User: A helical glutamate sits in the site I'm studying on kinase-associated lipoprotein B from Exiguobacterium. How does this nanobody meet it?

Target: MNYIRFTYKTGKYFGRLFAERPQGLVVEVLAVEKHPTQGDLHQPNQVDVPLFHIRTALHQHEKITVSPSVVYAYDGEIPAYPDSLRQAFEKDVERLQNKNPQEDAFVRKCLENYKELETIYAKRWA

Starting binder: QVQLVESGGALVQPGGSLRLSCAASGFEVEFPNMRWYRQAPGKEREWVAGIGGQLATIKYEDSVKGRFTISRDDARNTVYLQMNSLKPEDTAVYYCAKKSYDPSVEGGLYWGQGTQVTVSS

The predicted pose of the binder on its target:
Amino acid sequence: MNYIRFTYKTGKYFGRLFAERPQGLVVEVLAVEKHPTQGDLHQPNQVDVPLFHIRTALHQHEKITVSPSVVYAYDGEIPAYPDSLRQAFEKDVERLQNKNPQEDAFVRKCLENYKELETIYAKRWA
Amino acid sequence: QVQLVESGGALVQPGGSLRLSCAASGFEVEFPNMRWYRQAPGKEREWVAGIGGQLATIKYEDSVKGRFTISRDDARNTVYLQMNSLKPEDTAVYYCAKKSYDPSVEGGLYWGQGTQVTVSS
Repeated sequence: MNYIRFTYKTGKYFGRLFAERPQGLVVEVLAVEKHPTQGDLHQPNQVDVPLFHIRTALHQHEKITVSPSVVYAYDGEIPAYPDSLRQAFEKDVERLQNKNPQEDAFVRKCLENYKELETIYAKRWA
Repeated sequence: QVQLVESGGALVQPGGSLRLSCAASGFEVEFPNMRWYRQAPGKEREWVAGIGGQLATIKYEDSVKGRFTISRDDARNTVYLQMNSLKPEDTAVYYCAKKSYDPSVEGGLYWGQGTQVTVSS
């Protein structure tokens, strides 16, 4: 089994090594482990940013180049991509709801993003 | 804190109808996978129906399909189970559950206290 785990822009994924190149490892996405965080990558956990990004998970079979330092061997089973995306989505929503959205504007803005993300993902996890 | 409170269980005759309610607090029912389970005397607890996400994706266990309807009122933060054409084998304690990914939650589900449904002549 030649599965890997890797991180890309705050999302975590299961995948496989597709190619090795001088600039890094080309990895293929097979499943989502953790959904990317919402908002500005350079100003984490902040609402008052020029653009509060809606950040989607990578597609199944998408290929990206990453540093070897964020890639780890994985010797387990991986879920099917549609199930993995739904589970990562639901896990993040639960985490945000537990952070008391009535008192945290960042959390509320993240939850609004997840409402839109659910519509975007409807075809991916059907 | 997550709380689930079931109500609406009663004694009914075969062929009758009941609507169960699950009032939720501590989260919005629109997002998580919400489920009904039941446990008949001497049997293990079994999944009956589920509803999840803002698109309200619905699934049923085969033996209740066509007779039971799960629904959700997001404004009241409440999940329902409409039970029609009730049979004696539907006699059970019915539980509302919320899927959780918190590792401290044993079995991955929050549970309500249950509501008794008895279908008897």

Expert: That is target E94, and the binder's CDR3 loop meets it with a salt bridge from K98 and hydrogen bonds from S100 and the backbone of Y101. Numbering is sequential along each chain, with no antibody scheme. All structures and binding effects here are computed, not measured.

User: Binder Q54, in CDR2, lies against target K115 and E118 and hydrogen-bonds to T119 and the K115 backbone. Does the Q54V variant bind more tightly?

Expert: Yes, it is predicted to bind far more tightly and becomes the current lead. Valine gives up those hydrogen bonds but still rests on K115 and keeps a backbone bond to E118. Binder L55 now leans on E118, and binder E28 pairs with target R108. A compact side chain may let the loop settle better.

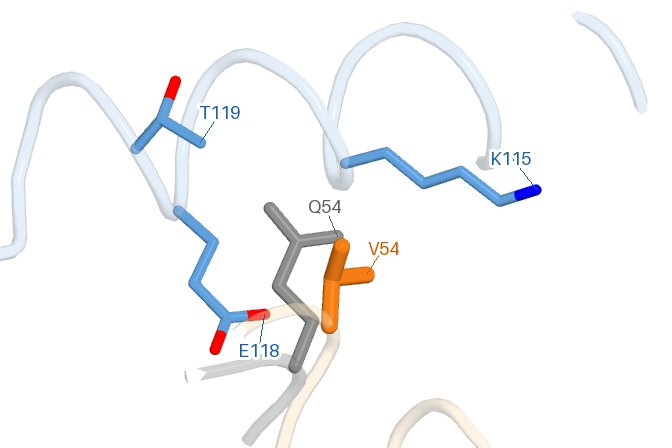
Q54V beside target K115, E118 and T119, with the old side chain gray, the new one orange and target residues blue. These views use one predicted model apiece and draw its polar contacts as dashes; a bond that most other predictions lack is treated as absent in the text.

User: Binder Y101 lies across target Q87, E90 and K91, hydrogen-bonding to E90 as well as E94. Is Y101N likely to hurt?

Expert: Yes, it is expected to hurt badly. The variant cannot be placed reliably, so its contacts are unknown, but asparagine probably cannot cover the surface the ring does.

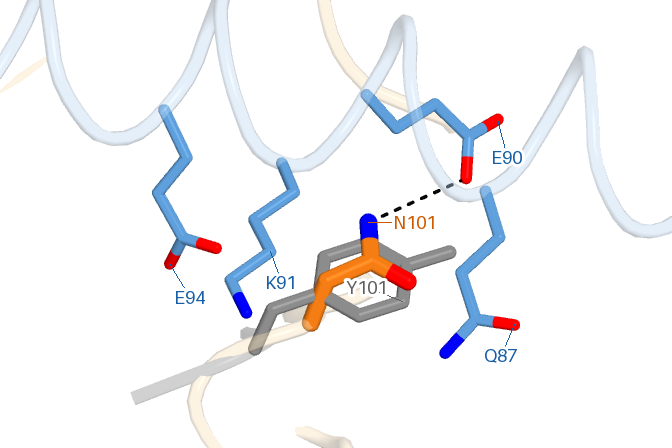
Y101N with target Q87, E90, K91 and E94.

User: Binder G52 only grazes target E118. Would you keep G52R or drop it?

Expert: Keep it; predicted binding improves, making this the current lead. Arginine forms a salt bridge with target E90 and lies along target R86. That apparently outweighs R86's nearby positive charge and the loss of binder E28's bridge to R108.

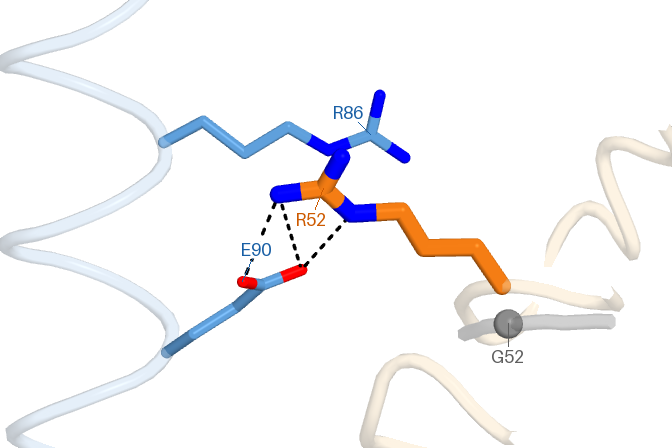
G52R with target R86 and E90.

User: Binder S100 hydrogen-bonds to target E94. Any penalty from S100K?

Expert: Yes, a large predicted penalty, and no trustworthy bound arrangement emerges. Lysine complements glutamate's charge, but may be too long for this spot.

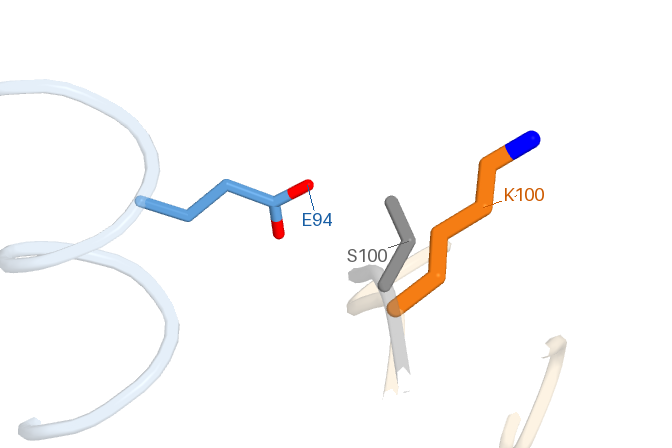
S100K with target E94.

User: Binder G53 just brushes target E118. Explain what G53K does to binding.

Expert: It severely impairs modelled binding. The binder's placement becomes uncertain; perhaps the loop needs glycine's small size or backbone freedom.

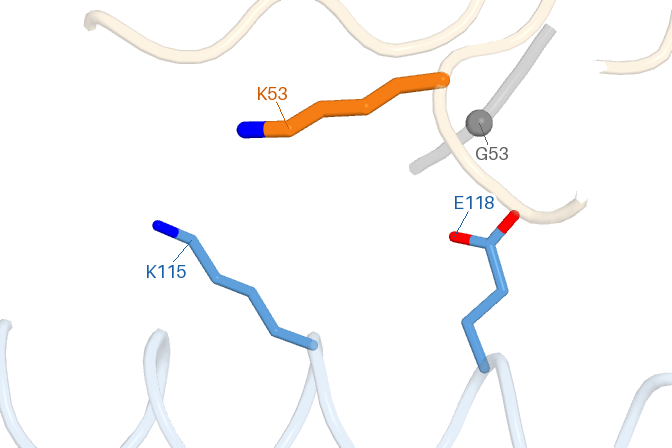
G53K laid onto the earlier design's pose, with target K115 and E118.

User: Binder D102 has marginal contact with target E94. Would D102A be a gain or a loss?

Expert: Neither, by prediction, so D102 stays. Alanine is equally peripheral, which may be why removing a negative charge near E94 brings nothing.

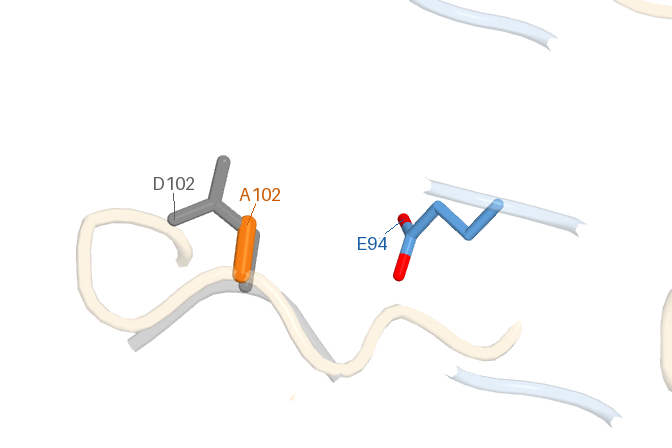
D102A with target E94.

User: In CDR1, binder F31 rests on target V93, L111 and K115, while P32 has no lasting contact. Does F31Y+P32G bind more tightly than the current lead?

Expert: Yes, computed binding is tighter, and both replacements carry forward. Tyrosine keeps the ring's contacts, reaches target Q97 and hydrogen-bonds to the L111 backbone, while binder E28 gains a hydrogen bond to Q97. The hydroxyl may anchor the ring and glycine may relax the loop, but their contributions cannot be separated.

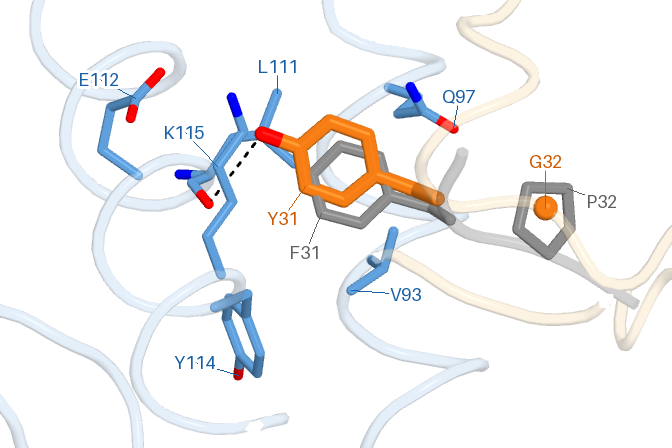
F31Y+P32G with target V93, Q97, L111, E112, Y114 and K115.

User: Binder R52 lies along target R86 and pairs with E90. Is R52P likely to harm the interaction?

Expert: Yes, the predicted harm is large, leaving no dependable picture of the complex. Proline cannot form the salt bridge and may also distort the backbone.

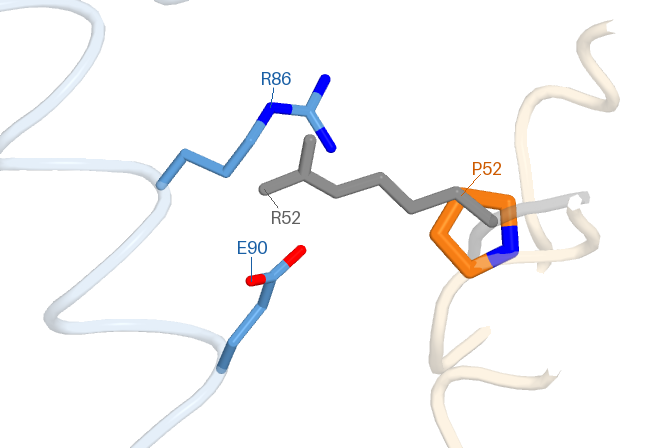
R52P with target R86 and E90.

User: In the current lead, binder E28 hydrogen-bonds to target Q97 and again bridges to R108; G32 has no steady partner. Keep or drop E28L+G32V?

Expert: Drop it; predicted binding suffers. L28 bonds to Q97 through its backbone, V32 hardly reaches Q97, and binder Y31 no longer rests on it. The lost salt bridge or a stiffer loop could be responsible.

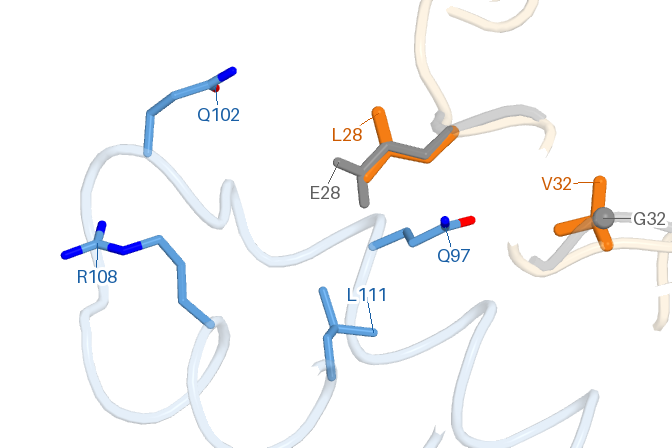
E28L+G32V with target Q97, Q102, R108 and L111.

User: Binder L55 leans on target E118 and bonds to it through the backbone, while R52 engages R86 and E90. Any penalty from R52Y+L55Y?

Expert: Yes, a heavy one is predicted, with no reliable contacts to inspect. Losing the E90 salt bridge is a plausible cause, though either new ring might also crowd the interface.

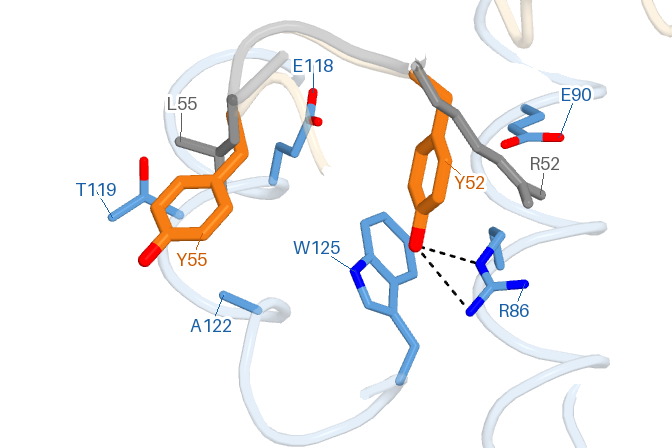
R52Y+L55Y with target R86, E90, E118, T119, A122 and W125.

User: Binder G26 skims target Q97. What does G26L do to binding?

Expert: It leaves computed binding about the same, so G26 stays. Leucine finds no stable partner, suggesting it lies outside the interface.

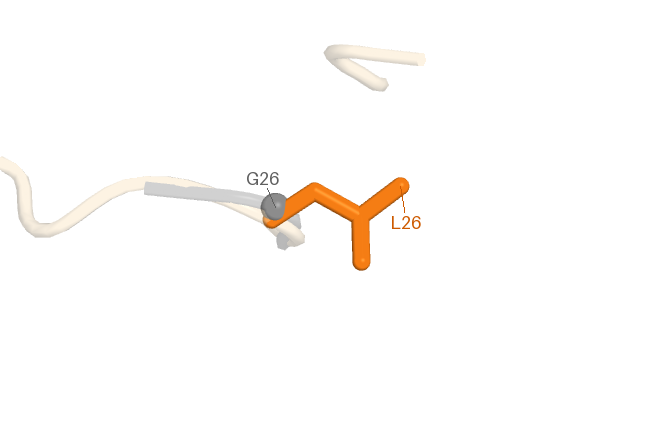
G26L, with no target residue close enough to draw.

User: With binder G26 skimming Q97 and R52 against R86 and E90, would G26Y+R52M be a gain or a loss?

Expert: A predicted loss. Y26 makes no lasting contact, and methionine still lies on R86 but cannot bridge to E90. Binder N33 gains a hydrogen bond to E90, while Y31 loses its bond to target L111. The missing charge may explain it, though neither replacement is isolated.

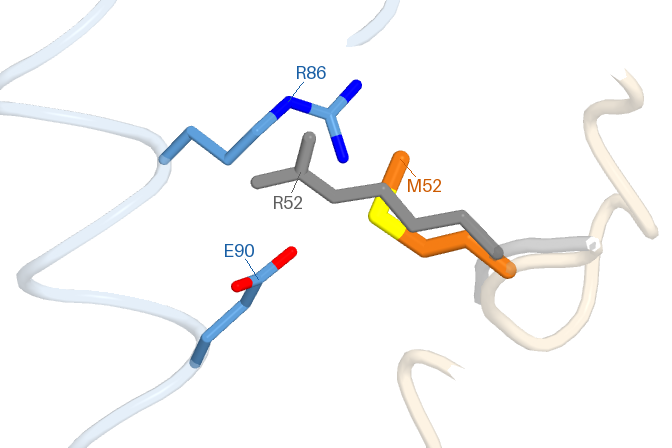
R52M with target R86 and E90.

User: Binder Y110, in CDR3, scarcely meets target E94. Does Y110F bind more tightly?

Expert: No, predicted binding is essentially unchanged, and the current lead stands. Phenylalanine's contact is just as faint, so the hydroxyl seems to add little.

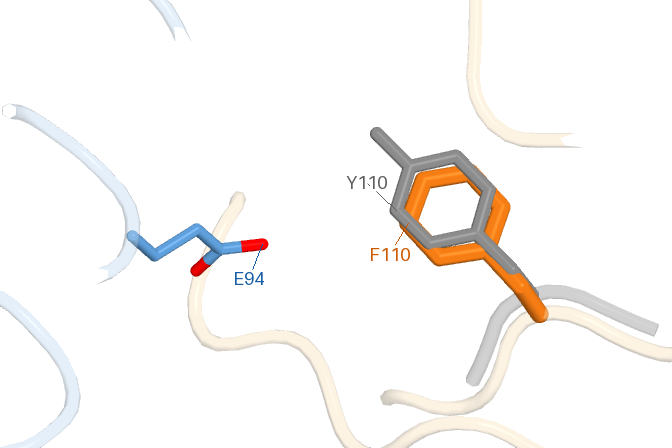
Y110F with target E94.

User: Binder R52 pairs with target E90, and S100 bonds to target E94. Is R52T+S100A likely to hurt?

Expert: Yes, it is expected to hurt greatly. Threonine only brushes target R86, E90 and E118, and alanine hardly reaches E94. Binder N33 bonds to E90, and E94 gains packing from Y101 and a backbone bond from D102. These apparently cannot make up for the lost salt bridge and serine bond, whose separate costs are unknown.

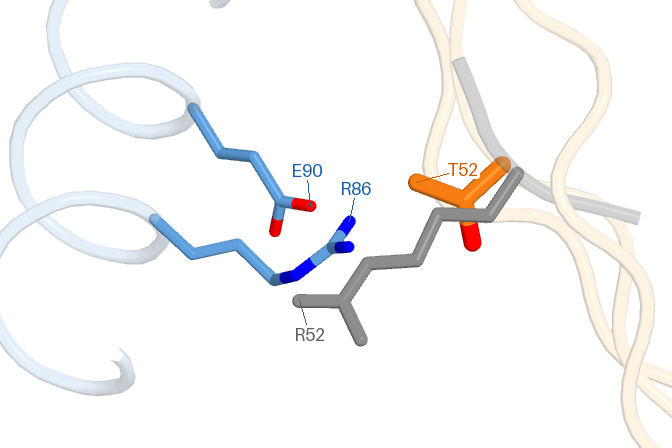
R52T with target R86 and E90.

User: S100W also replaces the binder serine bonded to E94. Keep it or drop it?

Expert: Drop it; modelled binding suffers badly. Tryptophan makes little contact with E94, and binder Y31 slips off target Q97. As with lysine and alanine, the result fits a need for a small hydrogen-bond donor.

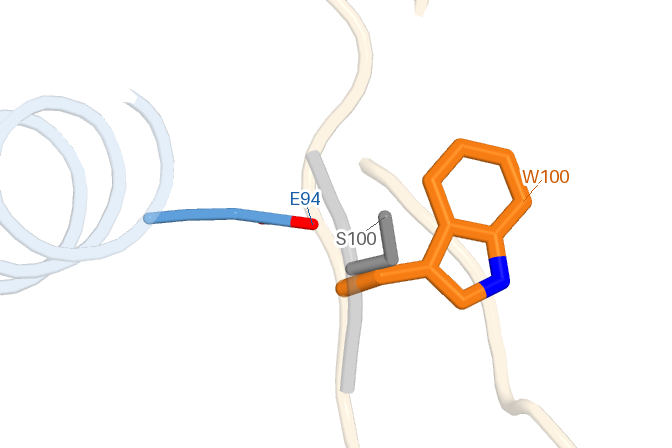
S100W with target E94.

User: Which variant ranks best overall?

Expert: F31Y+P32G+G52R+Q54V, which is predicted to bind far better than the start and has a confidently modelled interface.

Its sequence: QVQLVESGGALVQPGGSLRLSCAASGFEVEYGNMRWYRQAPGKEREWVAGIRGVLATIKYEDSVKGRFTISRDDARNTVYLQMNSLKPEDTAVYYCAKKSYDPSVEGGLYWGQGTQVTVSS

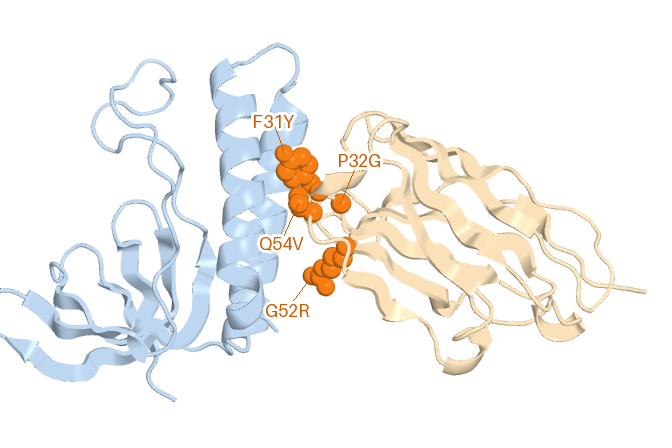
The whole final complex, with the target pale blue, the binder pale orange and side chains that differ from the start as orange spheres.

User: What does this target want from a binder?

Expert: The predictions favor well-fitted partners for its helical glutamates. Target E94 takes binder K98 and a small donor, S100. Target E90 takes a long cation, R52, and the hydrogen-bonding aromatic Y101, which also covers Q87 and K91.

In CDR1, they favor Y31 together with G32, setting a ring on target V93, Q97, L111 and K115. Acidic binder E28 and E30 pair with target R108 and K115. In CDR2, they favor compact, nonpolar V54 against K115, with the V54 and L55 backbones bonding to target E118.

They argue against bulk at binder position 100, lysine at 53, and giving up the ring at 101 or the charge at 52. The lone replacements at fringe positions 26, 102 and 110 offer no predicted gain.